# Fitting a nanobody to a site of leucines and charges

How does a binder cover greasy side chains when charged ones lie right beside them? Burying a hydrophobic surface is generally favorable, but taking water away from a charge is costly unless a partner replaces it. The DUF6894 domain-containing protein from Microvirga poses this problem at a site where strands, a loop and a helix mix leucines with acidic and basic residues.

The structures and effects on binding described here all come from computation, with no experiment behind them.

Target sequence: MPRFYLDLFLGSQSNLDEEGHEIGSLRAVEIEALRTAGELARDRLFTMREANAEDIRVEVKDEHRRPILTVTISIRVDRSGQRS

Starting nanobody: AVQLQASGGGFVQPGGSLRLSCAASGFNAFILYMGWFRQAPGKEREFVSAIRVASGDTYYADSVKGRFTISRDNSKNTVYLQMNSLRAEDTATYYCAARSAFSGVRSPYGGYNYWGQGTQVTVSS

Predicted complex (target, then binder):
Amino acid sequence: MPRFYLDLFLGSQSNLDEEGHEIGSLRAVEIEALRTAGELARDRLFTMREANAEDIRVEVKDEHRRPILTVTISIRVDRSGQRS
Amino acid sequence: AVQLQASGGGFVQPGGSLRLSCAASGFNAFILYMGWFRQAPGKEREFVSAIRVASGDTYYADSVKGRFTISRDNSKNTVYLQMNSLRAEDTATYYCAARSAFSGVRSPYGGYNYWGQGTQVTVSS
Repeated sequence: MPRFYLDLFLGSQSNLDEEGHEIGSLRAVEIEALRTAGELARDRLFTMREANAEDIRVEVKDEHRRPILTVTISIRVDRSGQRS
Repeated sequence: AVQLQASGGGFVQPGGSLRLSCAASGFNAFILYMGWFRQAPGKEREFVSAIRVASGDTYYADSVKGRFTISRDNSKNTVYLQMNSLRAEDTATYYCAARSAFSGVRSPYGGYNYWGQGTQVTVSS
């Protein structure tokens, strides 16, 4: 089974995947990256400060540690009468 | 790295109470759940309780519902398990665990990849 590495980023915080994961295909790892990014985004809604534009990124690397895709989620809240 | 230190175990008579604590160091935004598992001699490790860190949602095994309460002190990165109405069958080593965002499991009951050393709970007459 191919091995992929999924690095996680939330603003300046990161979690670098040292061990990697055996995932059956490129399509399967893309789905995992999307779901992981979605989970982080959902949790961000409970802790997010308004007007904080920190991105959530999941960067997938192949067995040679080369980046092959990135999922980015940006959350923006615009309040009536304010611009952020 | 996330490190977990469980404490609060001991000897108690049936019907008694204990409060377990799990202190986390190296905690980060990518830890989604903290929870408790237990293992009695000769048995497999089983899920006891978990809390979703961001939302505060709680989860319990059927065998402990109504008797155990999990809670979290966000300021200290500490999770507690209040165990009331203890029974002999609650005797086990209790393990604190944490699950990262990337575990391949989407339920609160599995996929835990950080584990503390156990604390012994013994319920006996």

Numbering runs sequentially along each chain, without an antibody scheme. The nanobody meets the target with its three binding loops, CDR1, CDR2 and CDR3. Each candidate is made by mutating the incumbent, the best binder so far, and is then compared with it.

## CDR3 and its neighboring loops

Consider R99I+F102H, both in CDR3. Binder R99 forms a salt bridge with target E39, while F102 rests against target L6, H21, E32 and T36. Does this candidate weaken or strengthen the association?

Prediction: It does neither, and the starting design stays. I99 has no lasting contact, while H102 meets target L8 and D17 and hydrogen-bonds with N15 and H21. Gains may offset losses, or both mutations may matter little.

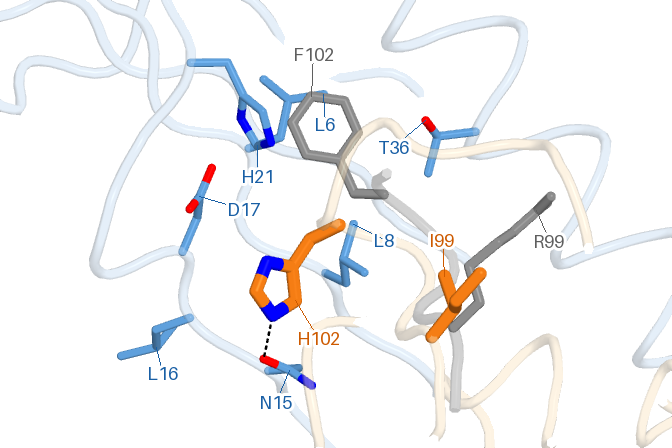
R99I+F102H is shown near target L8, N15, D17 and H21, with old side chains gray, new ones orange and target residues blue. Here and below, any dashes link polar atoms that lie close in one sampled model; only those that persist from model to model count as bonds in the text.

A29N+F102R replaces the same phenylalanine along with A29 in CDR1, which grazes target L10, Q13 and L40. May I ask whether this is bad news for binding?

Prediction: No, it's good news, and both mutations are carried forward. N29 only brushes target L10 and Q13, and R102 brushes L8. Binder A101 and G104 gain backbone hydrogen bonds to target N15 and E32, though some packing on L40 and F46 is lost. CDR3 may be settling more favorably, but neither mutation can claim the credit alone.

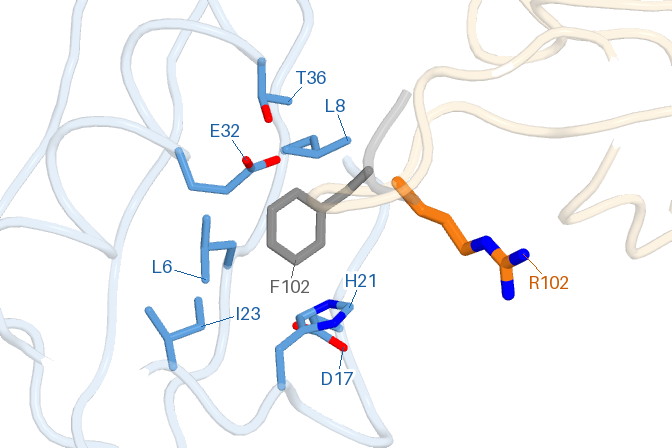
F102R is shown among target L6, L8, H21, E32 and T36.

In CDR2, S55 lies against F46 of the target helix. Does the S55Y candidate hold on more tightly?

Prediction: Seemingly not; its grip loosens, and serine stays. Y55 keeps the F46 contact and adds hydrogen bonds to target R42 and D43, so the contacts do not explain the loss.

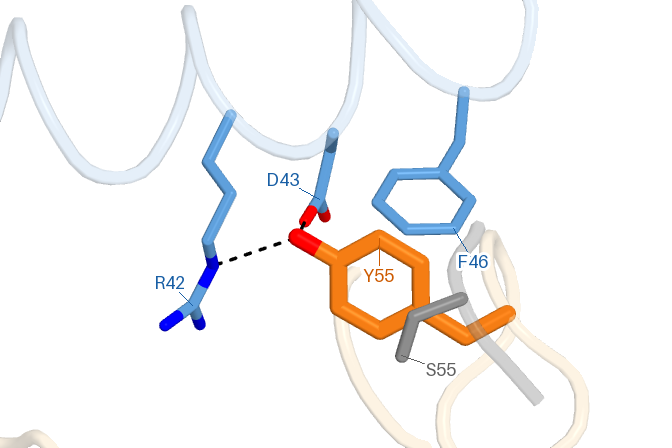
S55Y is shown beside target R42, D43 and F46.

F30 in CDR1 lies across the target's strands, touching L8, F9, L10, Q13, S14 and N15. How does F30K stack up against the incumbent?

Prediction: Far behind it. The binder can no longer be placed reliably on the target. A flexible, charged lysine is probably a poor substitute for a flat hydrophobic ring here.

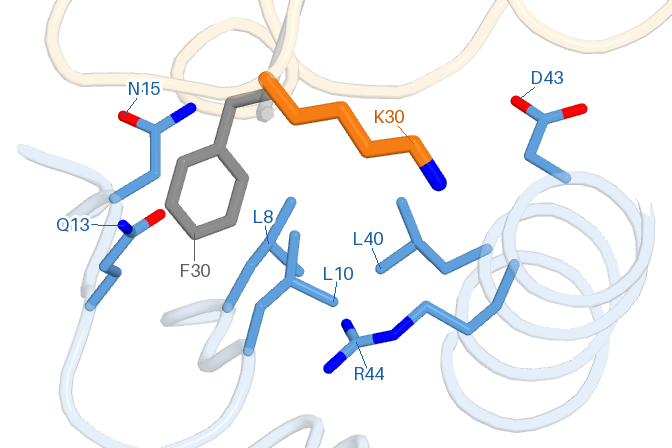
F30K, laid onto the earlier design's pose, is shown near target L8, L10, Q13 and N15.

F30G+S55R removes that ring from the strands and puts arginine where serine touches target F46. Would this candidate bind more weakly than the incumbent, or more strongly?

Prediction: Much more weakly, most likely. No trustworthy bound arrangement emerges. Losing the ring is a plausible cause, although this pair cannot separate it from the effect of S55R.

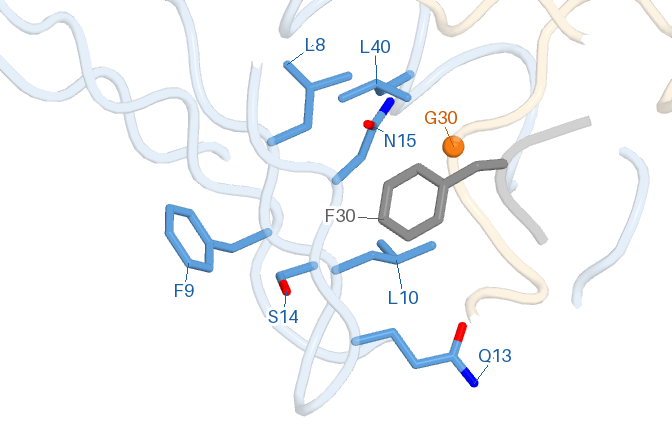
F30G is shown against target L8, F9, L10, Q13, S14 and N15.

## CDR3 between the target's loop and helix

Binder S103 touches target L6 and E32 and hydrogen-bonds to H21. Does S103N strengthen the association or weaken it?

Prediction: It weakens it. N103 only skims H21 and E32, and binder A101 loses its bond to target N15, despite some new contacts nearby. The longer amide may not fit where the small hydroxyl does.

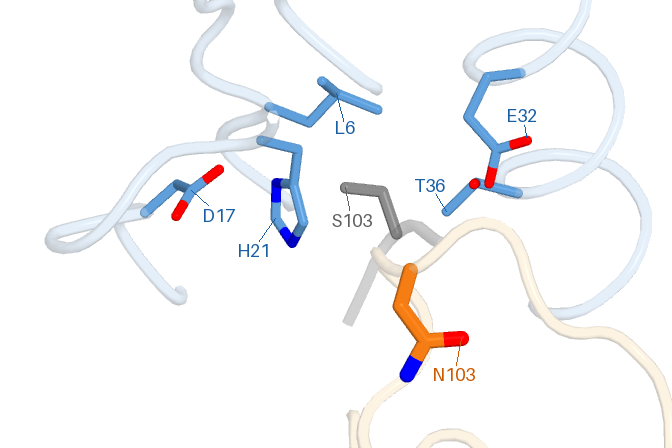
S103N is shown near target L6, H21 and E32.

Binder R106 forms salt bridges with target E32 and E39 while lying against the similarly charged R35. Is R106W, if I may ask, bad news for binding?

Prediction: Yes, it's bad news. Tryptophan leans on R35 and E39 but makes neither bridge. Pairing with the acids apparently outweighs any repulsion from R35.

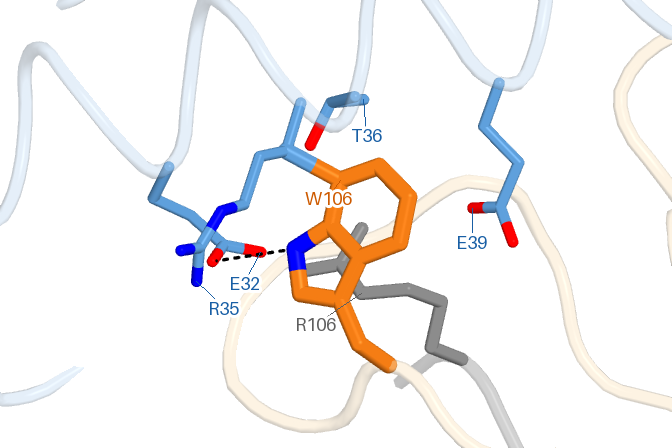
R106W is shown alongside target E32, R35, T36 and E39.

Binder G104 has no side chain and hydrogen-bonds to target E32 through its backbone. Does G104L grip the target more tightly?

Prediction: Seemingly yes, and it becomes the incumbent. L104 nestles against target H21 and E32, binder A101 returns to target L40, and R102 engages target D17 and H21. The added nonpolar surface probably more than repays the backbone bonds lost at binder positions 101 and 104.

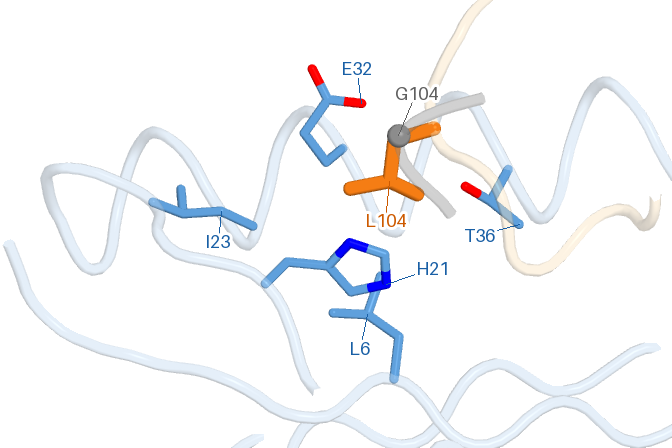
G104L is shown among target L6, H21, I23 and E32.

## CDR2 beside the helix

Binder V53 makes no steady contact with the target. How does V53P compare with the incumbent on binding?

Prediction: Roughly level, so valine stays. Proline makes no steady contact either. Its neighbor R52 gains contacts with target E39, R42 and D43, without evident benefit.

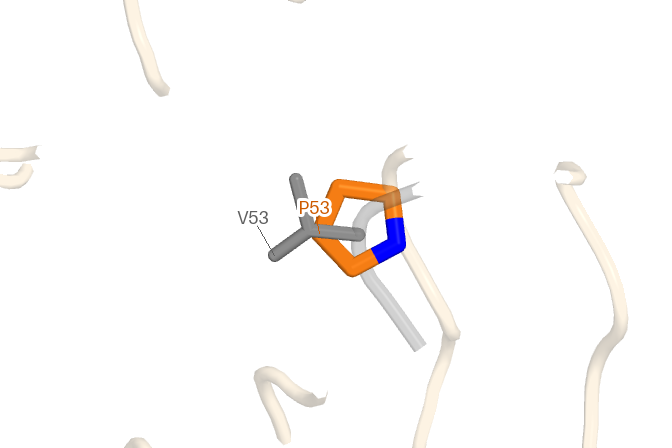
V53P is shown with no target residue close enough to draw.

## CDR3 along the target's loop

Binder R102 touches target D17, hydrogen-bonds to the backbone of L16, and uses its own backbone to bond with H21. Would R102S bind more weakly or more strongly?

Prediction: Probably neither; the two are roughly equal, and arginine stays. S102 keeps the bond to H21, and binder L104 gains contact with target L6. The long arginine side chain thus seems dispensable.

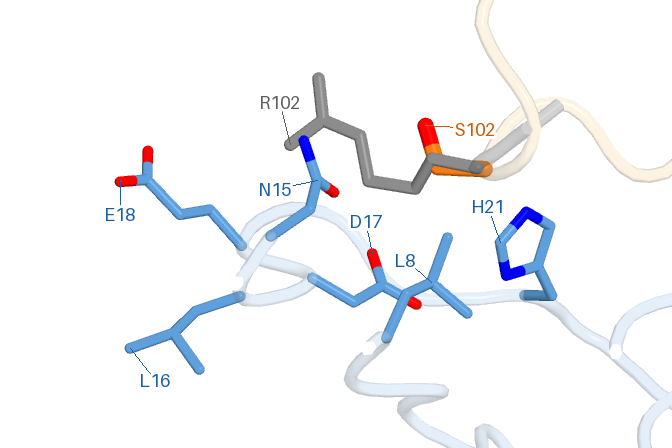
R102S is shown beside target L16, D17 and H21.

R102T+L104K changes that same arginine together with the leucine resting on target H21 and E32. Does the pair weaken or strengthen the association?

Prediction: It weakens it greatly. T102 keeps the backbone bond and touches target L8, and K104 still lies against H21 and E32, so the contacts explain little. Partly burying a lysine without a salt bridge could be costly, but neither mutation is tested alone.

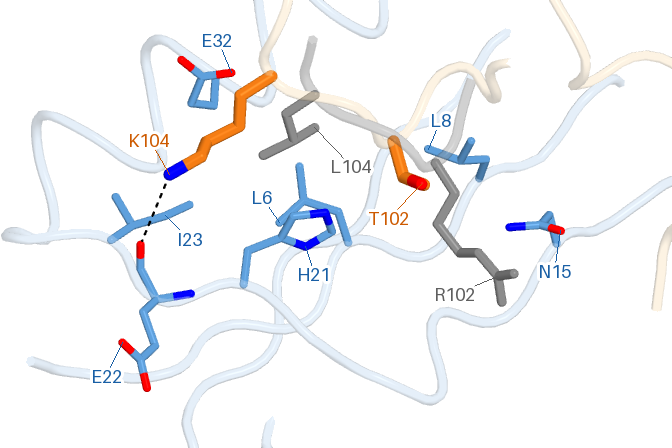
R102T+L104K is shown near target L8, H21 and E32.

## The CDR1 and CDR3 sides of the site

F30N puts a small amide in place of the ring that spans the target's strands. May I ask whether that is bad news for binding?

Prediction: Yes, very bad news. N30 touches only target N15, and binder A101 leaves target L40. A short polar group probably cannot cover the leucines that the ring shields.

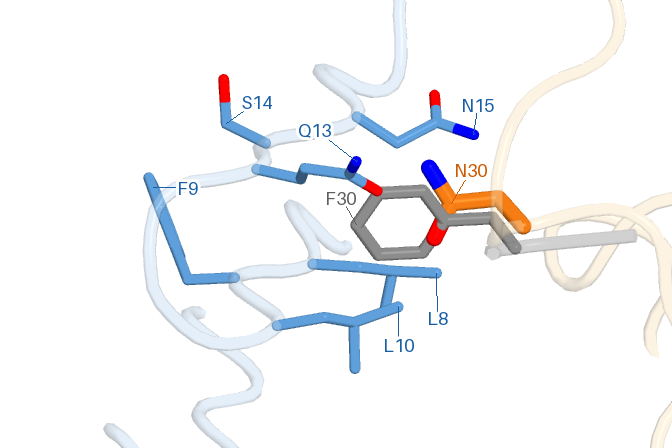
F30N is shown against target L8, L10, Q13 and N15.

L104N offers target H21 and E32 a polar side chain about the size of the leucine they now touch. Does this candidate hold on more tightly?

Prediction: Seemingly not; its grip loosens. N104 merely grazes E32, and the links from binder R99 to target E39 and from binder R102 to target H21 disappear. With size so similar, hydrophobic character is probably what counts.

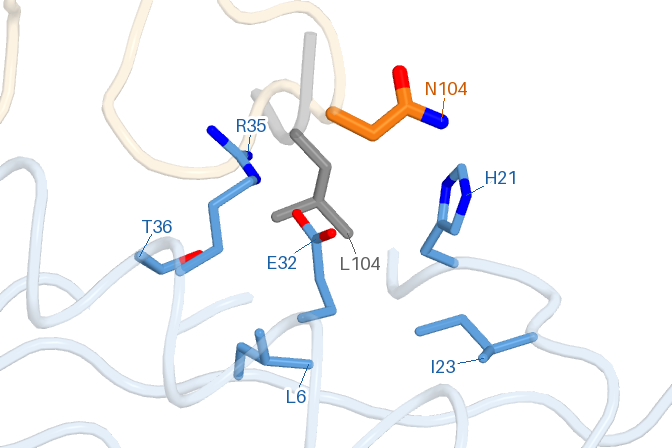
L104N is shown among target L6, H21, I23 and E32.

In the incumbent, N29 of CDR1 hydrogen-bonds to target Q13. How does N29R stack up?

Prediction: Roughly level, and asparagine stays. R29 gives up that bond, touches target L10 and forms a salt bridge with target E54, but also approaches the target's positive R44. These effects may cancel.

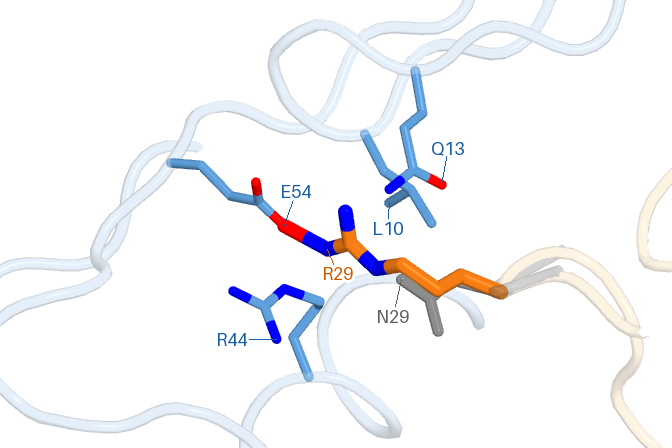
N29R is shown with target L10, Q13, R44 and E54.

F30V keeps a hydrophobic side chain where phenylalanine covers target L8 to L10 and Q13 to N15. Would it bind more weakly than the incumbent, or more strongly?

Prediction: Far more weakly, most likely. Valine reaches only L10, and binder N29, R99 and A101 lose contacts too. Being greasy seems insufficient without the ring's reach and breadth.

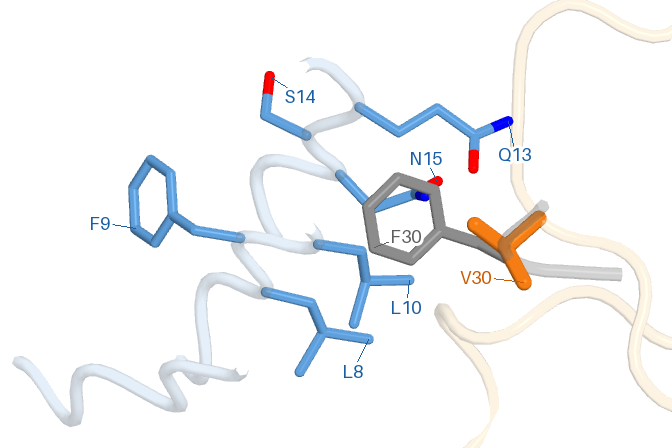
F30V is shown against target L8, F9, L10 and N15.

F30G, on its own, strips away the side chain covering those same strand residues. Does it weaken or strengthen the association?

Prediction: It weakens it severely, leaving no dependable placement of the binder. Removing the ring is therefore enough for a large predicted loss, even without S55R.

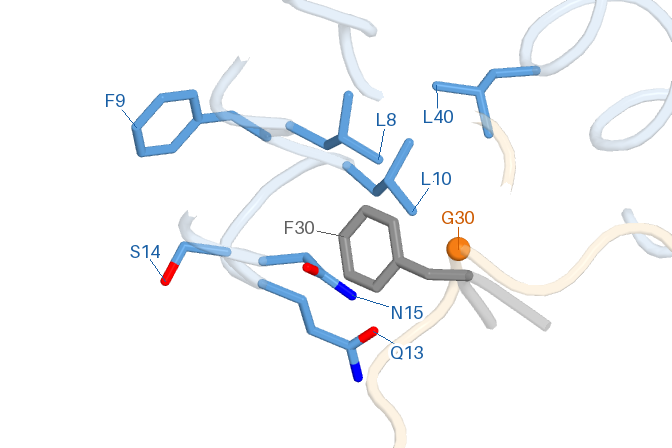
F30G is shown near target L8, L10, N15 and L40.

N29Y brings an aromatic ring to the position that hydrogen-bonds with target Q13. Would you call this bad news for binding?

Prediction: Yes, it's bad news. Y29 rests on target L10 and binder F30 gains target L40, but the Q13 bond is gone. Arginine loses that bond too, and may get away with it because it adds a salt bridge, which tyrosine does not.

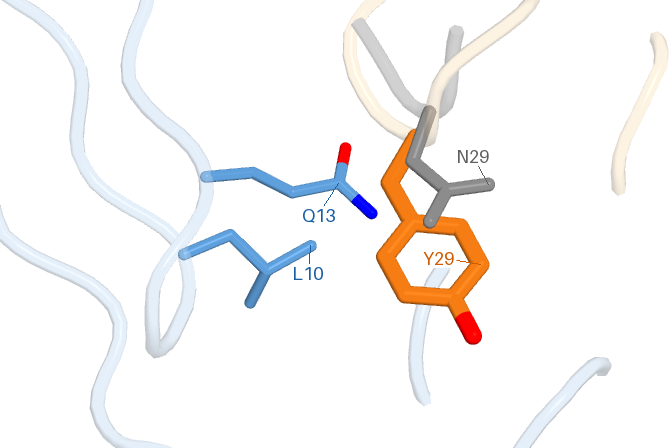
N29Y is shown beside target L10 and Q13.

## CDR3 against the helix

L104F enlarges the hydrophobic side chain that sits against target H21 and E32. Does this candidate hold the target more tightly?

Prediction: Seemingly not; its grip stays similar, and leucine remains. F104 keeps both contacts and extends to target L6 and I23. Leucine may already supply most of the useful burial.

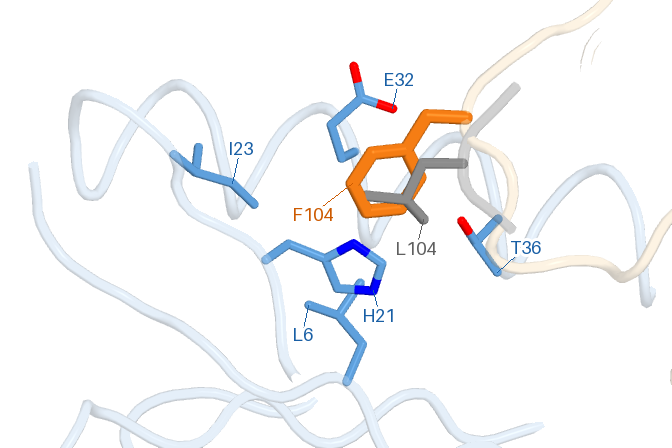
L104F is shown among target L6, H21, I23 and E32.

R99A trims the arginine that forms a salt bridge with target E39 down to a methyl group. How does it stack up against the incumbent?

Prediction: Ahead of it, and the mutation is kept. A99 has no lasting target contact, while binder R52 gains a hydrogen bond to the backbone of E39. That bond also appears with V53P, to no advantage, so it is hardly a full explanation. Removing a bulky positive residue may ease crowding or repulsion within the binder; the earlier R99I cannot settle this, since it comes paired with F102H.

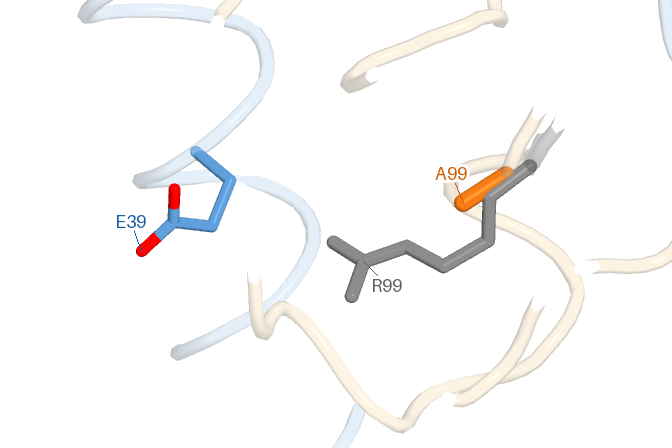
R99A is shown with target E39.

## The whole interface

The best design carries A29N+R99A+F102R+G104L and is predicted to bind far better than the starting nanobody.

Final sequence: AVQLQASGGGFVQPGGSLRLSCAASGFNNFILYMGWFRQAPGKEREFVSAIRVASGDTYYADSVKGRFTISRDNSKNTVYLQMNSLRAEDTATYYCAAASARSLVRSPYGGYNYWGQGTQVTVSS

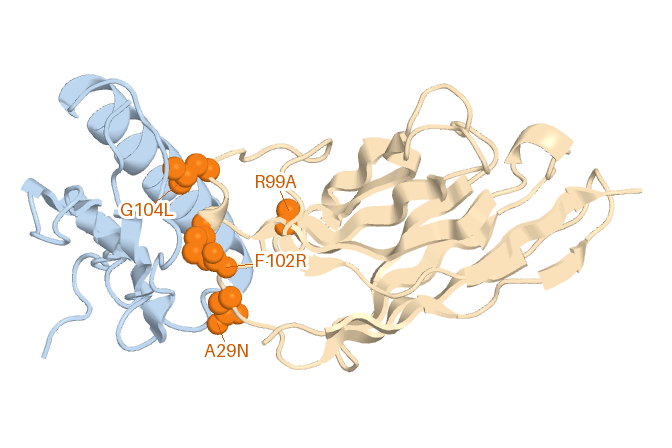
The whole final complex is shown with the target pale blue, the binder pale orange and the side chains that differ from the start as orange spheres.

What, then, does this target want from a binder? Above all, the predictions favor phenylalanine at binder position 30, spread across the target's strands; lysine, asparagine, valine and glycine all fall far short. At 104 they favor a hydrophobic side chain near target H21, with leucine and phenylalanine about equal, and they discourage a polar one. At 106 they favor arginine over tryptophan, facing the acids of the helix.

Around these anchors, the predictions prefer serine to tyrosine at binder position 55 and serine to asparagine at 103. Position 29 accepts asparagine or arginine better than tyrosine, and 102 accepts arginine or serine, both keeping a backbone bond to target H21. At 99 they favor alanine over a salt-bridging arginine, so avoid assuming that an extra contact, even between opposite charges, means tighter predicted binding.